The target was a DUF2442 domain-containing protein from Clostridium, possibly a single domain of it, and the starting design was a helical minibinder of 84 residues. All structures and binding effects described here were computed, and none was measured in a laboratory.

Target sequence: MRKLKIVSVECAVVEENYMLLIYFTDGEVKRFDMKPYLKYGLFKELKSKEKFDKVYVDAMDEIVWQNGSGIGADTLYIKGEKDDTIKSIIRTNG

Starting design: DKELEQLSAQAWAAIRYMREVAEDPEVRKRVAALKKRLREDLQKVKNEKQRKKLLDTIAEIMELAAIVKKEHEERQAAKGGGNN

Predicted complex (target, then binder):
Amino acid sequence: MRKLKIVSVECAVVEENYMLLIYFTDGEVKRFDMKPYLKYGLFKELKSKEKFDKVYVDAMDEIVWQNGSGIGADTLYIKGEKDDTIKSIIRTNG
Amino acid sequence: DKELEQLSAQAWAAIRYMREVAEDPEVRKRVAALKKRLREDLQKVKNEKQRKKLLDTIAEIMELAAIVKKEHEERQAAKGGGNN
């Protein structure tokens, strides 16, 4: 059973096709696909590119949008995909 | 742009380090401003001019971090050796 690190979000950068590039406090950089979430609740409004682009990191180090929707750092970390430079390799500290 | 991602991650680590160890209120105020600038610059990178602006912010962060690190290491050495 592996220990889960406590991580927070330093920054979220909007990329094309509803992708987010997330910089985490442990040094990891991951991409998160928002498309599967755009069908739920307040996330539906984020199909508007203008609204999607206004993502920010709040005082609790979570990503949020102006309509009050947001995603926690743990979800982004667990569900996000690592940069392709580091593929499925076995790492002891990464 | 993998190189820019790596430099940005290093800058975030430097910001985190300085927030943990900097004691001077003016330095802490500067770090908070640089953190905000880094976040803003990363959001707006779409052309070479904005890329250069981001790189300049990163350089400024790394330069300050080097100063803060040196002062912190000197303080820790003095503390570990008492008043020596």
């Amino acid at each position: 059973m592996r220990k889960l690190k406590i991580v927070s979000v330093e920054c979220a950068v909007v990329e094309e096709n509803y992708m987010l590039l997330i910089y985490f406090t442990d040094g990891e950089v991951k991409r998160f696909d928002m498309k599967p979430y755009l069908k739920y609740g307040l996330f539906k409004e984020l199909k508007s590119k203008e609204k999607f682009d206004k993502v920010y990191v709040d005082a609790m180090d979570e990503i949020v949008w102006q309509n009050g929707s947001g995603i926690g750092a743990d979800t982004l970390y667990i569900k996000g995909e690592k940069d392709d430079t580091i593929k499925s390799i076995i790492r002891t500290n990464g | 742009d993998k190189e820019l991602e790596q430099l940005s991650a290093q800058a975030w680590a430097a910001i985190r380090y300085m927030r943990e160890v900097a004691e001077d209120p003016e330095v802490r105020k500067r770090v908070a401003a640089l953190k905000k600038r880094l976040r803003e610059d990363l959001q707006k990178v779409k052309n070479e001019k904005q890329r250069k602006k981001l790189l300049d912010t990163i350089a400024e962060i790394m330069e300050l971090a080097a100063i803060v690190k040196k002062e912190h290491e000197e303080r820790q050495a003095a503390k570990g050796g008492g008043n020596n």

The binder lay with its first two helices against the target's strands. On helix 1, W12 packed against target E10, C11 and Y23, and S8 also met Y23. Binder R16 formed a salt bridge with target E10 and contacted T25, while K2 paired with target D83. Binder E5 rested on target L21 and bridged to R31, close to the like charges of E15 and D83. On helix 2, L42 packed against target C11 and Y23, and R39 and Q43 hydrogen-bonded to the target backbone at E10 and A12, respectively.

Each subsequent design was made from, and compared with, the best one so far, termed the template.

## Design 1

After E to Y at position 5 and W to K at position 12, the binder was predicted to bind more loosely, and the template was kept. No reliable bound structure emerged. The edits removed the acid paired with target R31 and the ring covering target E10, C11 and Y23, and either loss could have mattered.

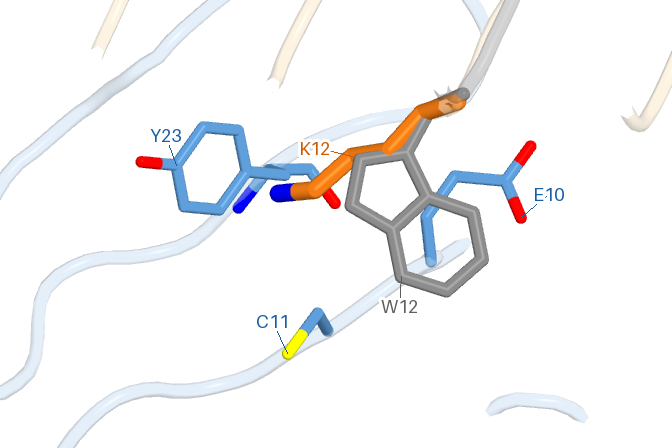
W to K at position 12, overlaid on the earlier pose near target E10, C11 and Y23, with the old side chain gray, the new one orange and target residues blue. Dashes in these pictures mark polar contacts in a single prediction; the text goes by what most predictions agree on, which may be fewer bonds.

## Design 2

With K to V at position 2 and W to F at position 12, the modelled association improved, and this design became the template. Binder F12 retained tryptophan's contacts with target E10, C11 and Y23. Binder V2 gave up the salt bridge and only grazed target D83 and D84. Binder Q43 moved its backbone hydrogen bond from target A12 to V14 and gained packing on V13. The smaller ring may have let the helices settle better, although neither edit was tested alone.

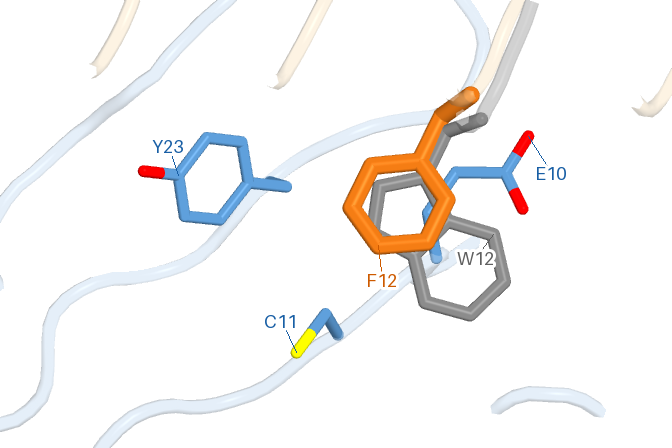
W to F at position 12, with target E10, C11 and Y23.

## Design 3

For E to W at position 5 and Q to R at position 6, the prediction was a loss of affinity. Binder W5 lay against target L21, R31 and D83, but lacked glutamate's salt bridge to R31 and its contact with V29. Position 6 made no lasting contact with either side chain, and binder Q43 left target V13. The bulky indole apparently did not repay what was lost.

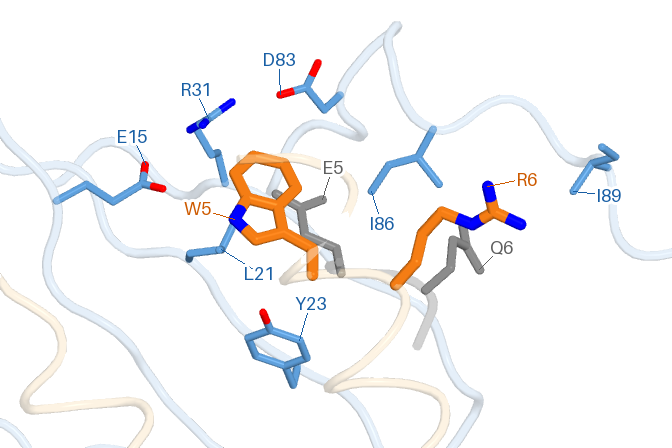
E to W at position 5 and Q to R at position 6, with target residues including L21, R31 and D83.

## Design 4

Given E to L at position 3 and E to A at position 5, the binder was expected to bind worse. Position 3 stayed clear of the target. Binder A5 touched target Y23 but no longer reached L21, V29 or R31, suggesting that a methyl group underfilled the site. Binder V2 gained target I86, while Q43 again lost V13.

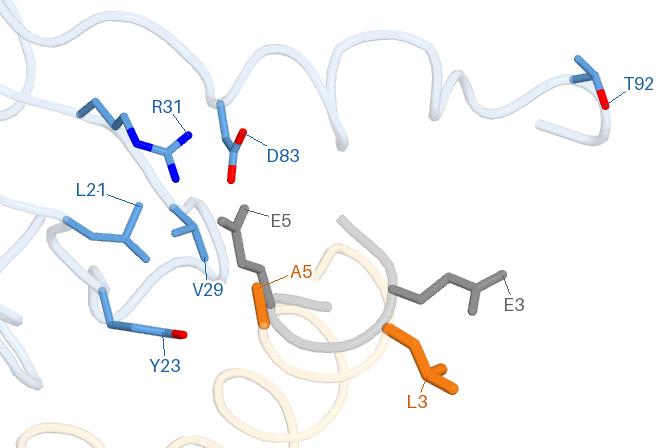
E to A at position 5 and E to L at position 3, with target residues including L21, Y23, V29 and R31.

## Design 5

The variant with E to L at position 3 and R to Q at position 16 bound much worse in the prediction, and its placement was uncertain. Binder E3 had made no stable contact, whereas R16 had paired with target E10 and packed on T25. Neutral glutamine cannot form that salt bridge, making it the likelier cause.

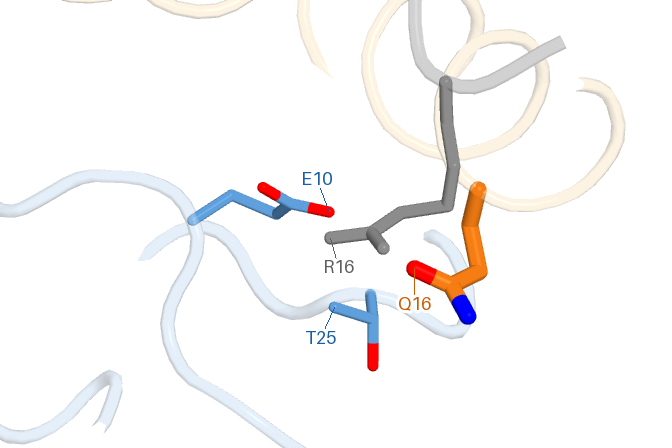
R to Q at position 16, with target E10 and T25.

## Design 6

For E to K at position 3 and F to H at position 12, the computed affinity declined sharply. The binder could not be placed reliably. Histidine kept a ring where F12 had met target E10, C11 and Y23, but a smaller, more polar one, which plausibly suited this largely nonpolar patch less well.

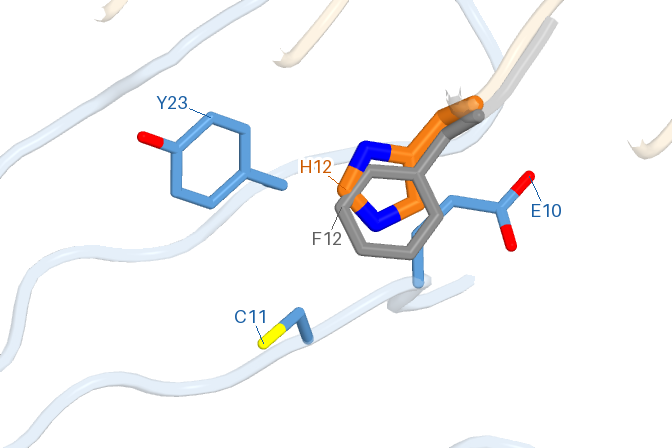
F to H at position 12, overlaid on the earlier pose near target E10, C11 and Y23.

## Design 7

After F to M at position 12 and Q to R at position 43, the binder was predicted to bind far more loosely, with no dependable bound structure. Methionine is hydrophobic but lacks the flat face that F12 presented to target C11 and Y23. Arginine replaced an amide that had hydrogen-bonded to the backbone of target V14. The two effects could not be separated.

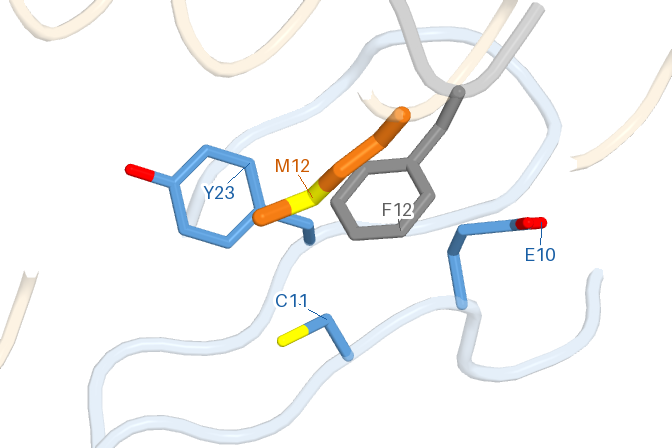
F to M at position 12, with target E10, C11 and Y23.

## Design 8

With E to R at position 5 and R to Y at position 39, the modelled association deteriorated. Binder R5 gained a salt bridge to target D83 but now faced the like charge of R31, so reversing the charge appeared to trade one repulsion for another. Binder Y39 still packed on target C11 but lost the hydrogen bond to the E10 backbone.

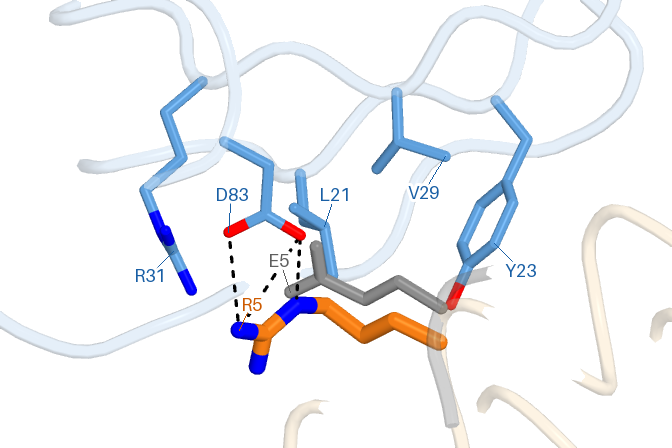
E to R at position 5, with target L21, Y23, V29, R31 and D83.

## Design 9

For E to I at position 5 and S to A at position 8, the prediction was a gain of affinity, and both edits entered the template. Binder I5 gave up the salt bridge to target R31, escaped the repulsion from D83 and packed among L21, Y23, V29 and I86. A medium-sized, branched hydrocarbon seemed to fit this nonpolar cluster. Binder A8 kept the contact with target Y23 and, as a good helix former, may also have helped. Nearby, binder V2 reached target I86, and binder A9 and Q10 reached I89.

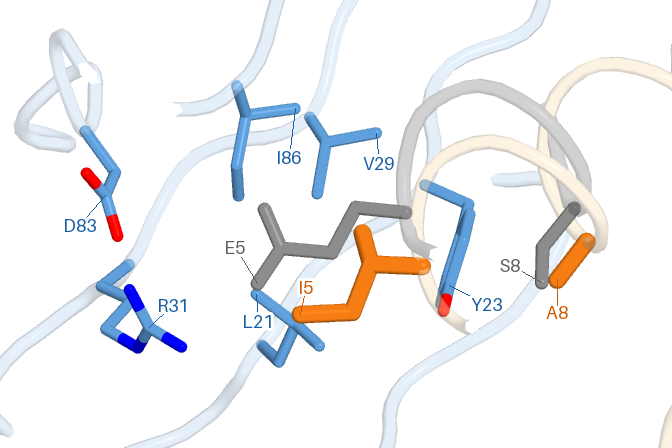
E to I at position 5 and S to A at position 8, with target residues including L21, Y23, V29 and I86.

## Design 10

Given Q to M at position 6 and R to N at position 39, the binder was expected to bind much worse. Binder Q6 had only brushed target T85, I86 and K87; M6 packed on I89, while binder A9 and Q10 lost that contact. Binder N39 retained target C11 but lost V57 and the hydrogen bond to the E10 backbone, probably for lack of reach.

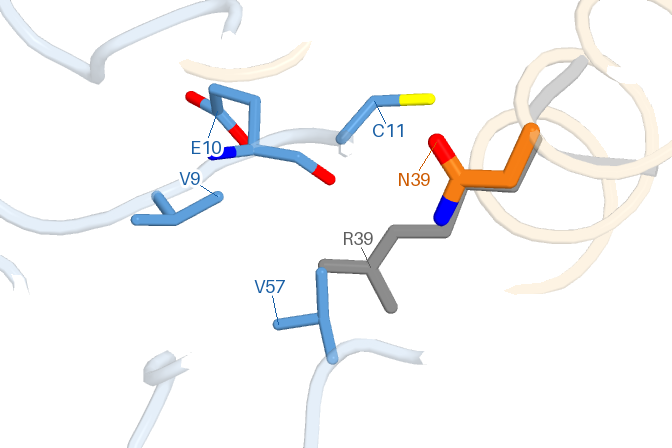
R to N at position 39, with target V9, E10, C11 and V57.

## Design 11

The variant with L to H at position 38 and A to P at position 59 bound better in the prediction and became the template. Neither position, on helices 2 and 3 respectively, made lasting contact with the target before or after. Binder Q43 gained packing on target C11 and a hydrogen bond to the V55 backbone. A shift in helix packing was possible, but the contacts did not explain how the edits acted.

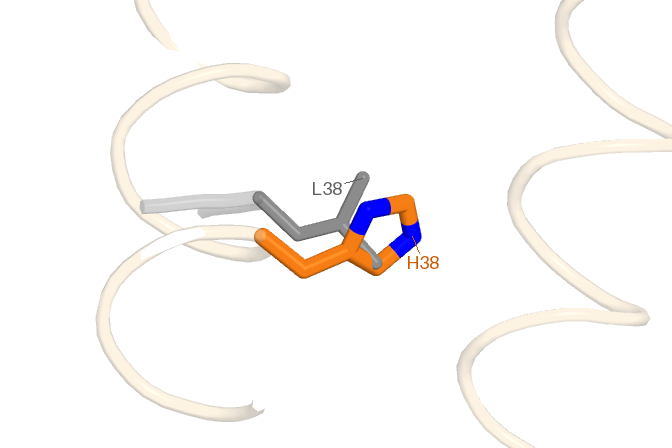
L to H at position 38, with no target residue close enough to be drawn.

## Design 12

For K to R at position 35 and L to K at position 42, the computed affinity fell steeply, and no reliable complex emerged. Binder K35 had paired with target E10, a role arginine could in principle retain. Binder L42 had nestled against target C11, V13 and Y23, so placing a charge in that nonpolar site was the more probable cause.

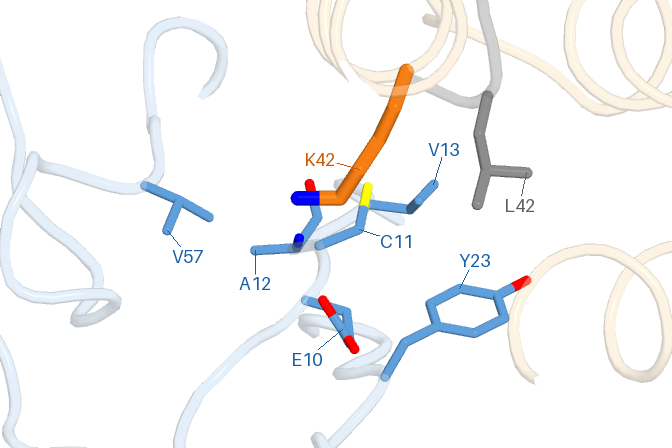
L to K at position 42, overlaid on the earlier pose near target residues including C11, V13 and Y23.

## Design 13

After K to I at position 35 and L to F at position 42, the binder was predicted to bind far more loosely, again without a dependable placement. Isoleucine could not form the salt bridge to target E10. Phenylalanine kept position 42 nonpolar, but its rigid ring may have fitted poorly against target C11, V13 and Y23.

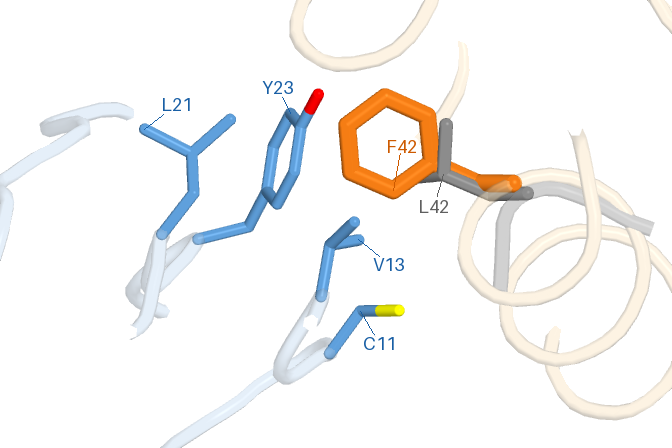
L to F at position 42, overlaid on the earlier pose near target C11, V13, L21 and Y23.

## Design 14

With A to E at position 9 and R to E at position 39, the modelled association deteriorated markedly. Binder E9 kept target Y23 but exchanged I89 for G27 and I90. Binder E39 lost target V57 and the backbone hydrogen bond, and it brought a negative charge close to target E10, a likely source of repulsion. Binder Q6 gained target I89, but V2 lost I86 and Q43 lost its bond to V55.

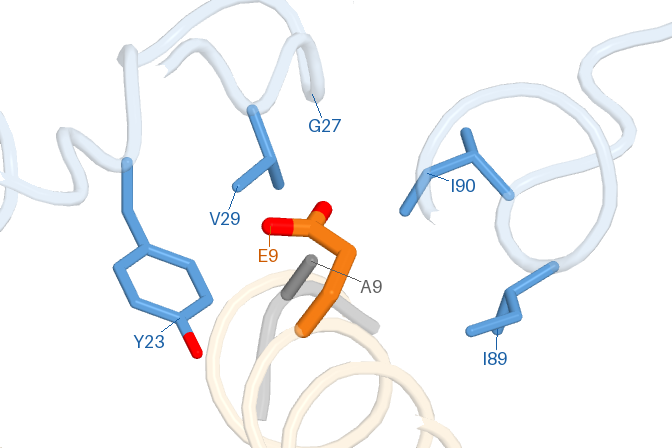
A to E at position 9, with target Y23, G27, V29, I89 and I90.

## Design 15

For V to Y at position 2 and R to N at position 16, the prediction was a large loss of affinity. Binder Y2 kept target T85 but lost I86. Binder N16 hydrogen-bonded to the backbone of target T25 but lacked the salt bridge to E10. As in design 5, a neutral amide appeared to be a poor substitute for this arginine.

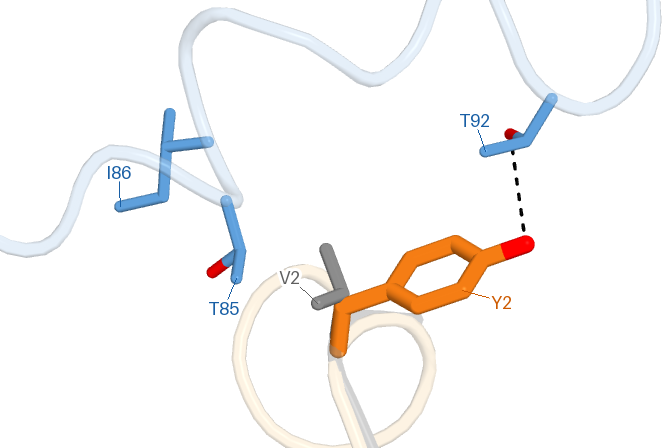
V to Y at position 2, with target T85, I86 and T92.

## Design 16

Given A to R at position 8 and A to V at position 13, the binder was expected to bind much worse. Binder R8 still met target Y23, and binder V13 packed on target R91, where alanine had just grazed I89. Binder R39 gained a salt bridge to target E10 but left C11 and V57, and L42 left Y23. The added bulk may have displaced helix 2.

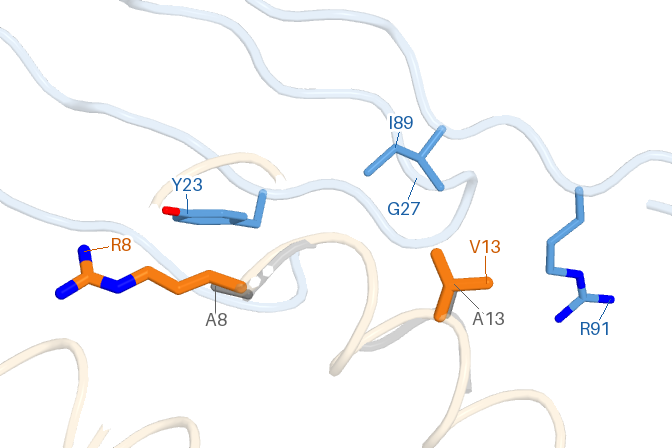
A to V at position 13 and A to R at position 8, with target Y23, G27, I89 and R91.

## Design 17

The variant with F to W at position 12 and E to R at position 20 bound far worse in the prediction. Binder W12 contacted target E10, C11 and Y23, as phenylalanine had, and R16 added a hydrogen bond to the T25 backbone. Binder E20 had made no stable contact, whereas R20 approached the like charge of target R91. That repulsion, the larger ring or both may have been responsible.

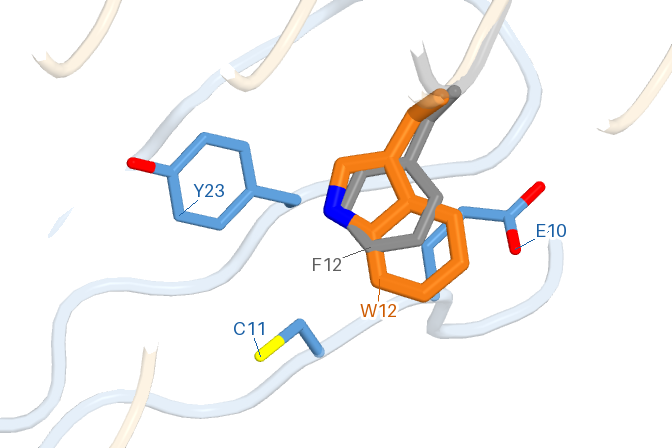
F to W at position 12, with target E10, C11 and Y23.

## Design 18

For R to H at position 39 and Q to Y at position 43, the computed affinity declined sharply, and the bound arrangement was uncertain. Binder R39 had hydrogen-bonded to the target backbone at E10, and Q43 at A12 and V55. Rigid rings probably could not reproduce the bonding geometry of these flexible side chains.

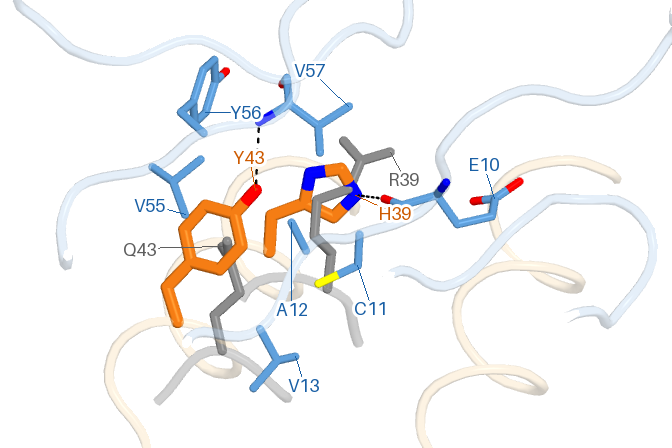
Q to Y at position 43 and R to H at position 39, with target residues including E10, A12, V55 and V57.

## Design 19

After V to K at position 2 and A to T at position 8, the binder was predicted to bind more loosely, and the template was kept. Binder K2 touched target T85 but lost I86 and did not recover its original salt bridge to D83. Binder T8 packed on target Y23 and added a hydrogen bond to it, which apparently did not offset the lost packing or threonine's lower helix propensity.

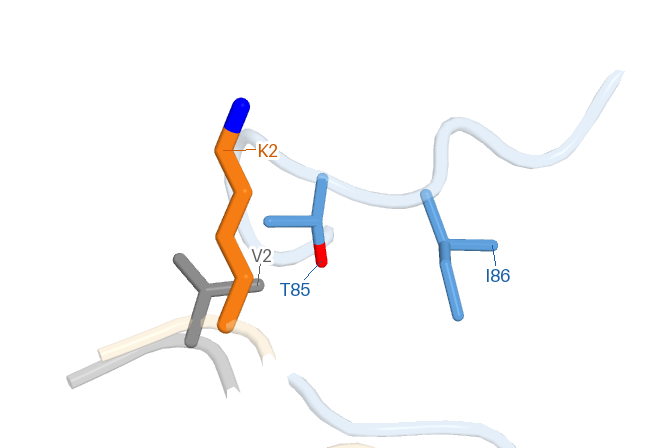
V to K at position 2, with target T85 and I86.

## Final design and interface preferences

Design 11 was the best overall, with a confidently modelled interface and far better predicted binding than the starting design. It carried V2, I5, A8, F12, H38 and P59 as edits.

Final design: DVELIQLAAQAFAAIRYMREVAEDPEVRKRVAALKKRHREDLQKVKNEKQRKKLLDTIPEIMELAAIVKKEHEERQAAKGGGNN

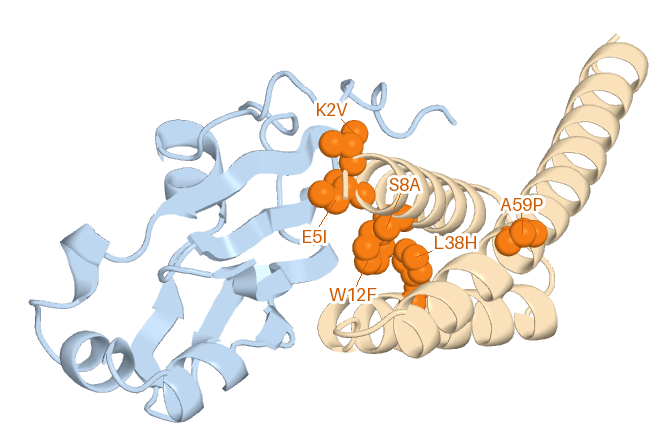
The final complex, with the target pale blue, the binder pale orange and side chains that differ from the start as orange spheres.

Because edits came in pairs, individual preferences remained inferences. The predictions favored closely fitted nonpolar side chains around target C11 and Y23: phenylalanine at binder position 12, leucine at 42 and small alanines at 8 and 9. Isoleucine at position 5 and valine at 2 extended this surface to target L21, V29 and I86.

Around that core, the predictions favored positive charges at binder positions 16 and 35 to pair with target E10, and flexible hydrogen-bonding side chains, R39 and Q43, to reach the target backbone. They disfavored polar or nonaromatic replacements at position 12, charge or a ring at 5 and 42, added bulk at 8, replacement of R16 or R39, and like charges near target E10, R31 or R91.